# Shaping a nanobody to an Aeromonas Hpt domain

The surface to be covered belongs to an Hpt domain-containing protein from Aeromonas. It is helical, with methionine, leucine and alanine side chains lying among charged residues and glutamines.

Target sequence, possibly one domain of the protein: GISWLTLFGDEEVARSMAREYLEANRQDGEDMMLALARQDTQALVETAHRIKGAARMVGQQALATEAAQLEAAARLKQLDRLDELGQTVQALMDAIRGEMELWLDE

Starting nanobody: QVQLQESGGGLVQAGGSLRLSCAASGNLSSLNVYGWYRQAPGKEREFVAGIASSGRTSYADSVKGRFTISRDNAKNTVYLQMNSLKPEDTAVYYCAVTDYSGVNGRLIKTYWGQGTQVTVSS

The predicted pose of the binder on its target:
Amino acid sequence: GISWLTLFGDEEVARSMAREYLEANRQDGEDMMLALARQDTQALVETAHRIKGAARMVGQQALATEAAQLEAAARLKQLDRLDELGQTVQALMDAIRGEMELWLDE
Amino acid sequence: QVQLQESGGGLVQAGGSLRLSCAASGNLSSLNVYGWYRQAPGKEREFVAGIASSGRTSYADSVKGRFTISRDNAKNTVYLQMNSLKPEDTAVYYCAVTDYSGVNGRLIKTYWGQGTQVTVSS
């Protein structure tokens, strides 16, 4: 994965955007996990919405799709689906974070 | 396998303080949340406070401003400082950790301690 370099065109801009995304990714992931622990569906709506937006900005369509599903399930208060959807979102966030960290260390 | 052991409970007069500790042993991924929950007789277990690996926290409205959760990642230990205790805080307090690792999706697992009694007398 180097799709984010192509998106931004300039290497220094892409690296700056990757660093900003990594910080947002860590913060939003923790917010999601705390909201899941509390079963706070409104917090999950807000957090999933941010995850979706950030994913679109860096061209990560699979994450954006899964975050949209989590957002929708939280709005509908489908409590039995939230842990599994949250885990899927977090797994994708982890994979993207790992890939970006390796790229930044080049 | 993860095991949790709470300590620090006891009897305290209203307005007093207690500090609960929960030591975790076993293997957890870096992607986890510790929580404190409580259950009074005849009531359902309720969330009290949670803390992520970075130190980011969440609190039930009933305890905000009175209770503080913290963690020591090097010791795999989470703490609950309880100040300004009220009789309605009387409950068995449980430590829990949920491992949200994406490495194996069907292994989302919450581990629970055995609980520690907190009794607040008027």

Numbering runs sequentially along each chain, not by an antibody scheme. All structures and binding effects here are calculated, not measured. Mutations are always in the binder, and each variant is compared with the parent sequence, the best design up to that point.

## Y100->F

Y100->F, in CDR3, is predicted to strengthen binding greatly, and becomes the parent sequence. The starting design has no reliable placement on the target. With the hydroxyl gone, the ring rests against the target's M33 and L36, while its backbone hydrogen-bonds to target Q87. A wholly nonpolar ring plausibly suits these greasy neighbors.

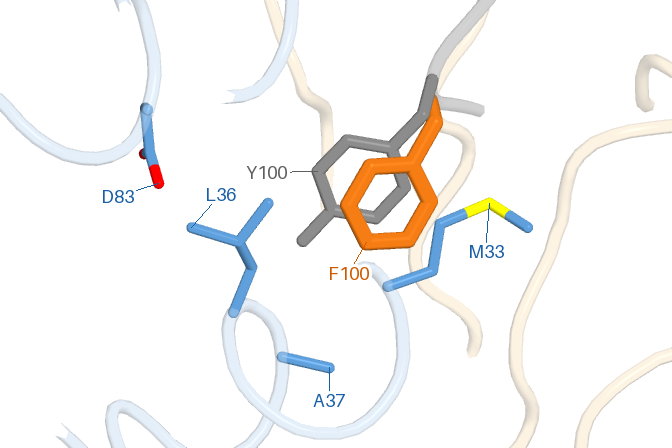
Y100->F near target M33, L36, A37 and D83, with the old side chain gray, the new one orange and target residues blue. The close-ups each come from a single predicted structure, whose polar contacts are dashed; the text counts only contacts that most of the models share.

## T98->K

The calculation strongly disfavors T98->K. This CDR3 threonine only grazes target A37, whereas lysine lies against it and forms a salt bridge with target D83. Binder F47 also gains contact with A37, but CDR2 loses its S53 hydrogen bond to target E30 and its R56 contact with target Q27. The local gain may come at the cost of shifting the binder.

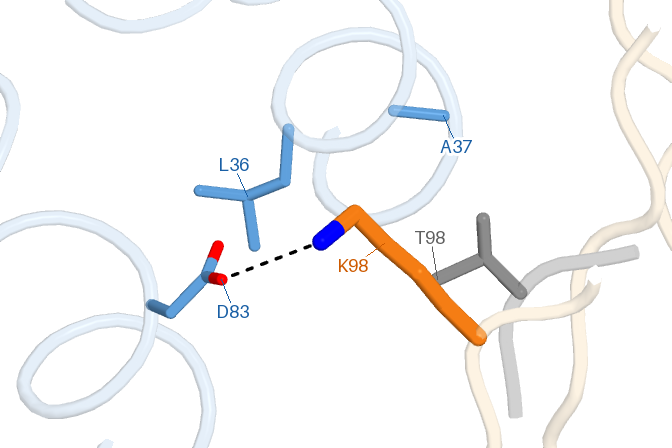
T98->K beside target L36, A37 and D83.

## G50->L and A52->S

Together, G50->L and A52->S are far inferior by the score. In the parent's CDR2, G50 skims target L34, and A52 sits against target E30 and L34. The variant has no dependable pose. Crowding by leucine or added polarity from serine could be responsible.

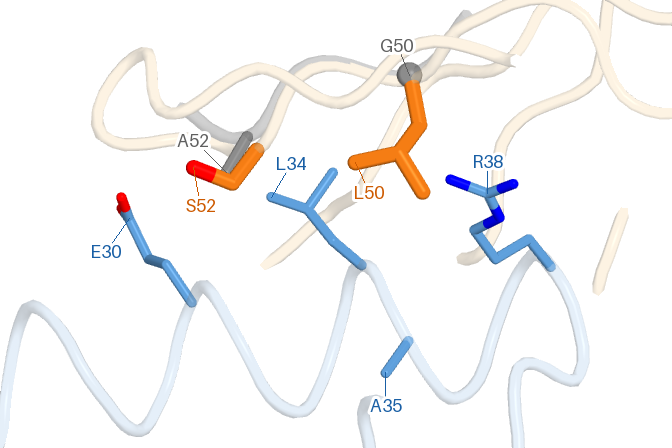
G50->L and A52->S, overlaid on the parent's pose, with target E30, L34 and R38.

## Y59->R and G105->I

Y59->R with G105->I is predicted to weaken binding severely. Both original residues hydrogen-bond through their backbones, Y59 in CDR2 to target R38 and G105 in CDR3 to target Q87. The variant cannot be placed with confidence. Arginine may repel R38, or isoleucine may forbid a loop shape that glycine allows.

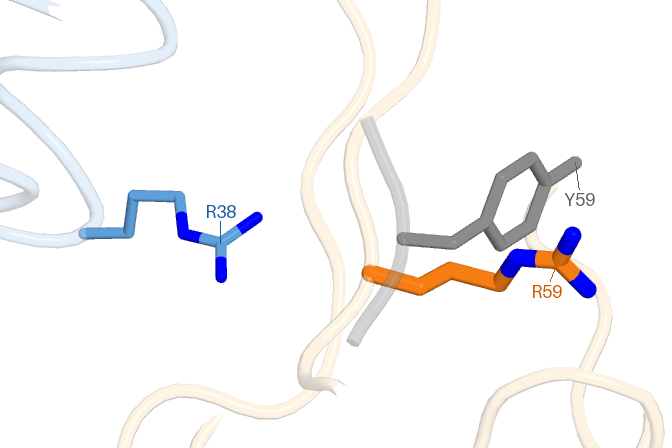
Y59->R near target R38.

## R56->A

R56->A is heavily disfavored by the calculation. This CDR2 arginine lies along the target's Q27 and E30 and forms a salt bridge with its D31. Alanine offers neither length nor charge, and no reliable pose remains, suggesting that arginine anchors the loop to this acidic patch.

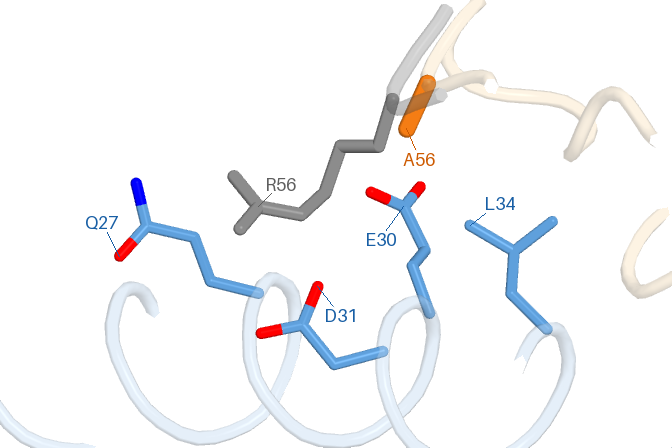
R56->A with target Q27, E30, D31 and L34.

## L31->I and S53->I

The pair L31->I and S53->I leaves the score about level, so the parent stays. In CDR1, isoleucine keeps leucine's contact with target M33. In CDR2, I53 merely brushes target E30, to which serine hydrogen-bonds, and binder Y59 loses its bond to target R38. Neither bond appears essential here.

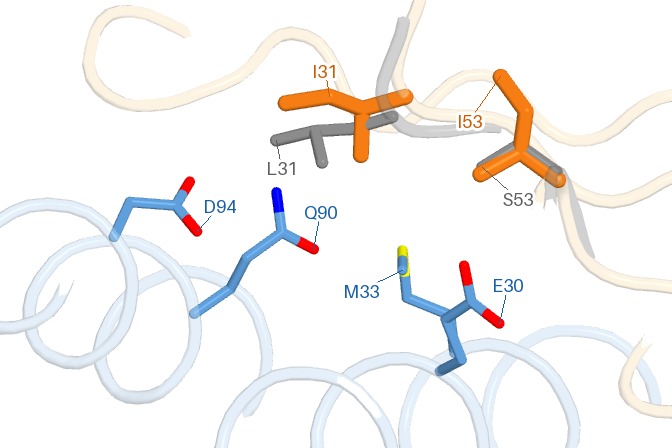
L31->I and S53->I near target E30, M33, Q90 and D94.

## I51->Y

By the score, I51->Y is far inferior. The CDR2 isoleucine has only a glancing contact with target L34, yet tyrosine leaves no trustworthy pose. So slight a contact does not explain the result; the larger ring may disturb the nanobody's own packing.

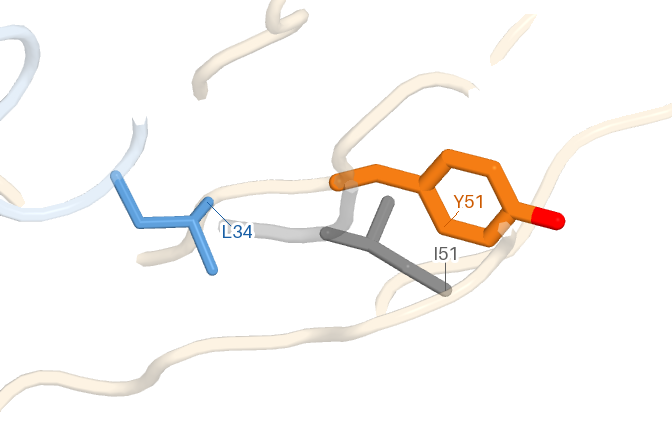
I51->Y near target L34.

## S58->F and L107->S

Combining S58->F and L107->S is predicted to weaken binding sharply. In the parent, S58 in CDR2 hydrogen-bonds to target R38, and the backbone of L107 in CDR3 to target Q87. The variant's placement is uncertain. Phenylalanine adds bulk and removes a hydroxyl, but its effect cannot be separated from the other mutation's.

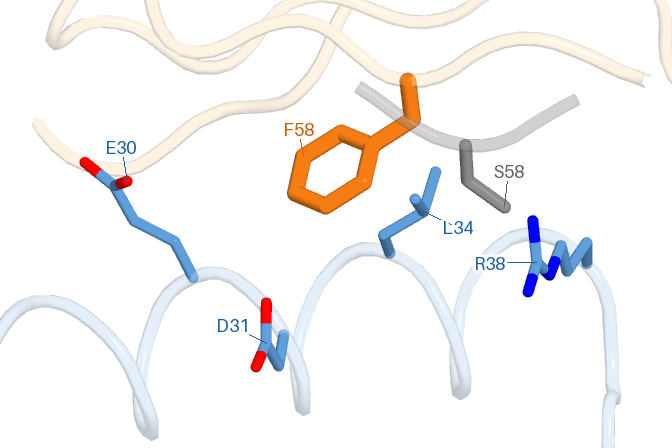
S58->F with target E30, D31, L34 and R38.

## R106->N

The calculation is essentially indifferent to R106->N, and it is not kept. The CDR3 arginine hardly meets target Q87, while asparagine makes a backbone hydrogen bond to it. An extra bond need not improve a design.

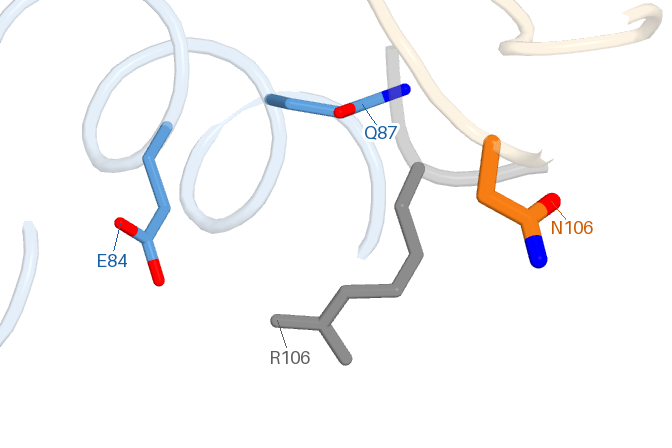
R106->N beside target E84 and Q87.

## R56->L and F100->W

R56->L plus F100->W is strongly disfavored by the calculation, and no convincing pose survives. Leucine cannot reproduce arginine's salt bridge to target D31, and tryptophan may be too large for phenylalanine's place against target M33 and L36. Since losing arginine alone is already costly, this says little about tryptophan.

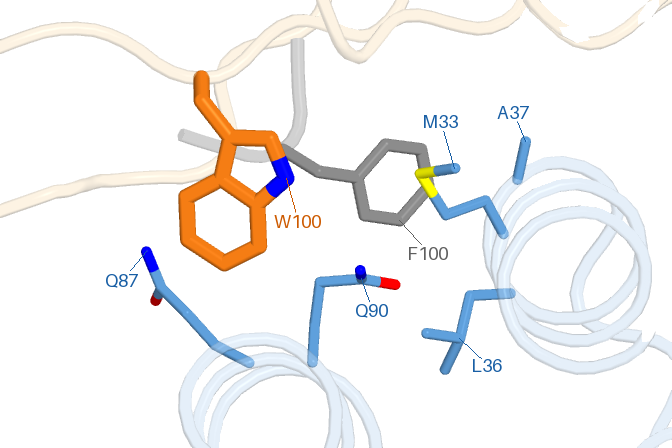
F100->W, overlaid on the parent's pose, with target M33, L36, A37, Q87 and Q90.

## S101->G

S101->G makes no appreciable difference to predicted binding, and the parent stands. The CDR3 serine just reaches target Q87, and glycine has no persistent target contact. This side chain seems to contribute little.

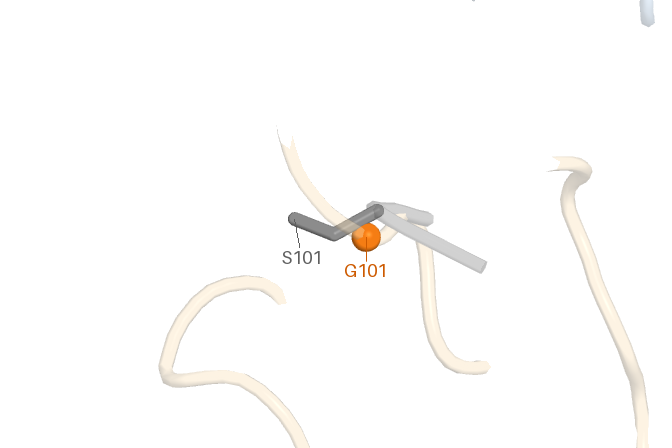
S101->G, with no target residue near enough to draw.

## R56->H

R56->H proves far inferior by the score. Histidine contacts target E30 and L34 and hydrogen-bonds to target D31, but gives up the salt bridge and the contact with target Q27. Binder S53 and Y59 also lose their hydrogen bonds to target E30 and R38. A shorter, mostly neutral side chain apparently cannot replace arginine.

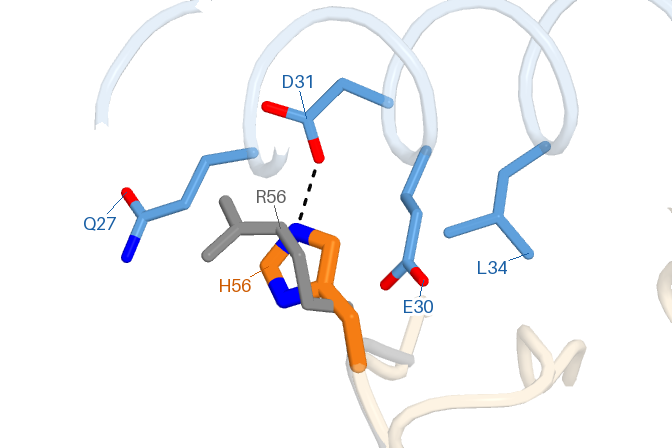
R56->H among target Q27, E30, D31 and L34.

## R106->P and I108->P

The calculation favors R106->P with I108->P, and both enter the parent sequence. P106 turns a faint contact with target Q87 into a backbone hydrogen bond, and P108 retains isoleucine's contact with target D83. Binder V103 now meets target A91, while Y59 loses its bond to target R38. Asparagine at 106 bonds to Q87 without benefit, so stiffening of CDR3 is a likelier explanation, though neither proline is tested alone.

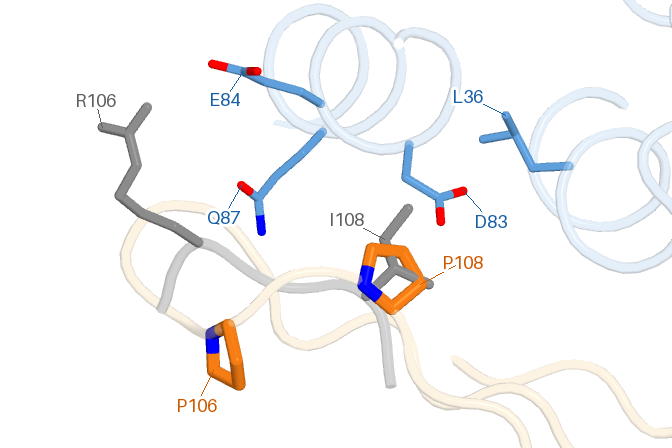
R106->P and I108->P with target L36, D83, E84 and Q87.

## S30->R, T98->K and L107->S

S30->R, T98->K and L107->S are together predicted to strengthen binding, and all are carried forward. In CDR1, where serine has no lasting contact, R30 forms a salt bridge with target D94, albeit near the like charge of target R97. K98 trades threonine's contact with target A37 for a salt bridge to target D83. S107 largely withdraws from target D83, E84 and Q87, against which leucine rests.

Binder L31 gains contact with target Q90 and D94, and S58 with target L34, while V103 leaves target A91. T98->K and L107->S each appear in an earlier losing variant, so context seems to matter, and no single mutation earns the credit.

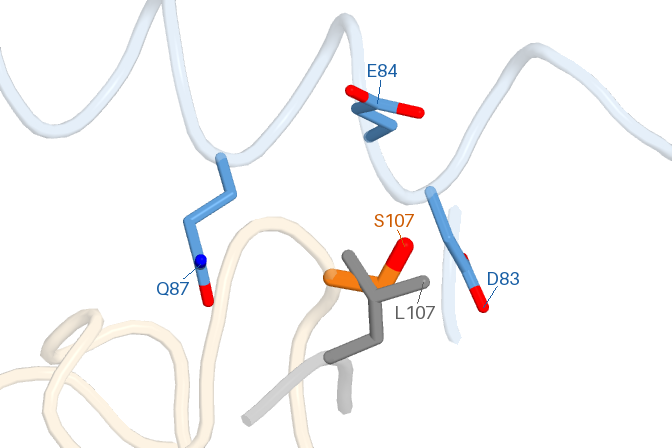
L107->S beside target D83, E84 and Q87.

## S58->V, F100->Y and S107->T

The set S58->V, F100->Y and S107->T is far inferior by the score. Valine touches target L34 and R38 but lacks serine's hydrogen bond to R38. Tyrosine keeps the ring's contacts and adds a hydrogen bond to target D83, while T107 only grazes target Q87. Binder P108 gains target E84, but L31 loses target Q90 and D94, and R56 loses target Q27. Those losses may outweigh the gains, though the responsible mutation is unknown.

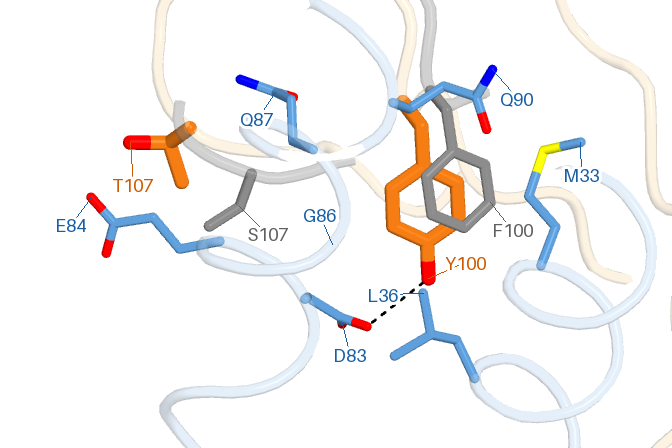
F100->Y and S107->T with target M33, L36, D83, E84 and Q87.

## S101->A, V103->S and S107->E

Changing CDR3 by S101->A, V103->S and S107->E is predicted to weaken binding. A101 loses a faint contact with target Q87, and S103 gains one. E107 makes the backbone hydrogen bond to Q87 that P106 now loses, and presses against target D83 and E84. Repulsion among these carboxylates is a plausible cause.

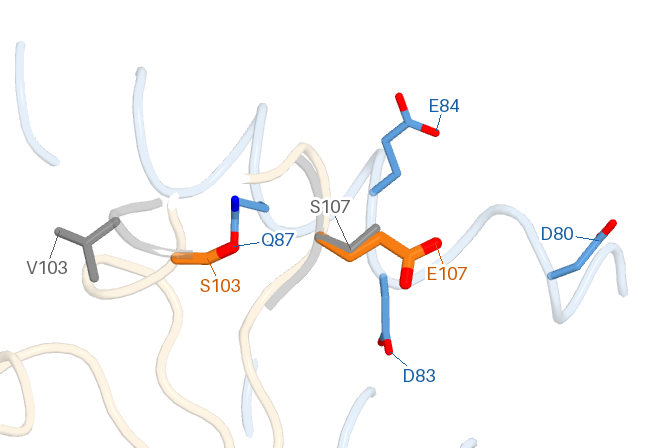
V103->S and S107->E near target D80, D83, E84 and Q87.

## What this target wants

The best design carries S30->R, T98->K, Y100->F, R106->P, L107->S and I108->P. It is far superior to the start by the score, with a confidently predicted interface.

Final sequence: QVQLQESGGGLVQAGGSLRLSCAASGNLSRLNVYGWYRQAPGKEREFVAGIASSGRTSYADSVKGRFTISRDNAKNTVYLQMNSLKPEDTAVYYCAVKDFSGVNGPSPKTYWGQGTQVTVSS

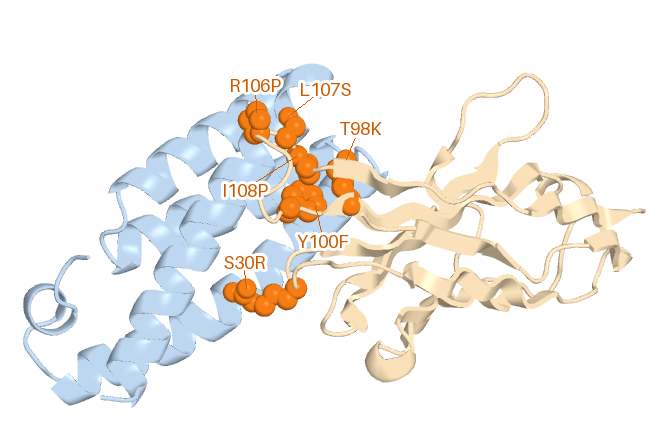
The final complex, with the target pale blue, the binder pale orange and side chains that differ from the start as orange spheres.

The predictions favor a nonpolar center, with binder F100 against target M33 and L36, supported by V33, F47 and A52 around target L34 and A37. At the acidic edges they favor positive side chains, most clearly R56 for target D31. R30 for target D94 and K98 for target D83 are favored only as part of a combination.

The preferred CDR2 keeps I51, small residues at 50 and 52, and serines at 54 and 58 that hydrogen-bond to target E30 and R38. The preferred CDR3 has prolines at 106 and 108, with the backbones of G105 and P106 bonded to target Q87.

The calculations argue against replacing R56 or putting tyrosine at 51 or 100. Less certainly, they discourage bulk at 50 and 105, nonpolar residues at 58, and an acidic residue at 107, beside the target's D83 and E84.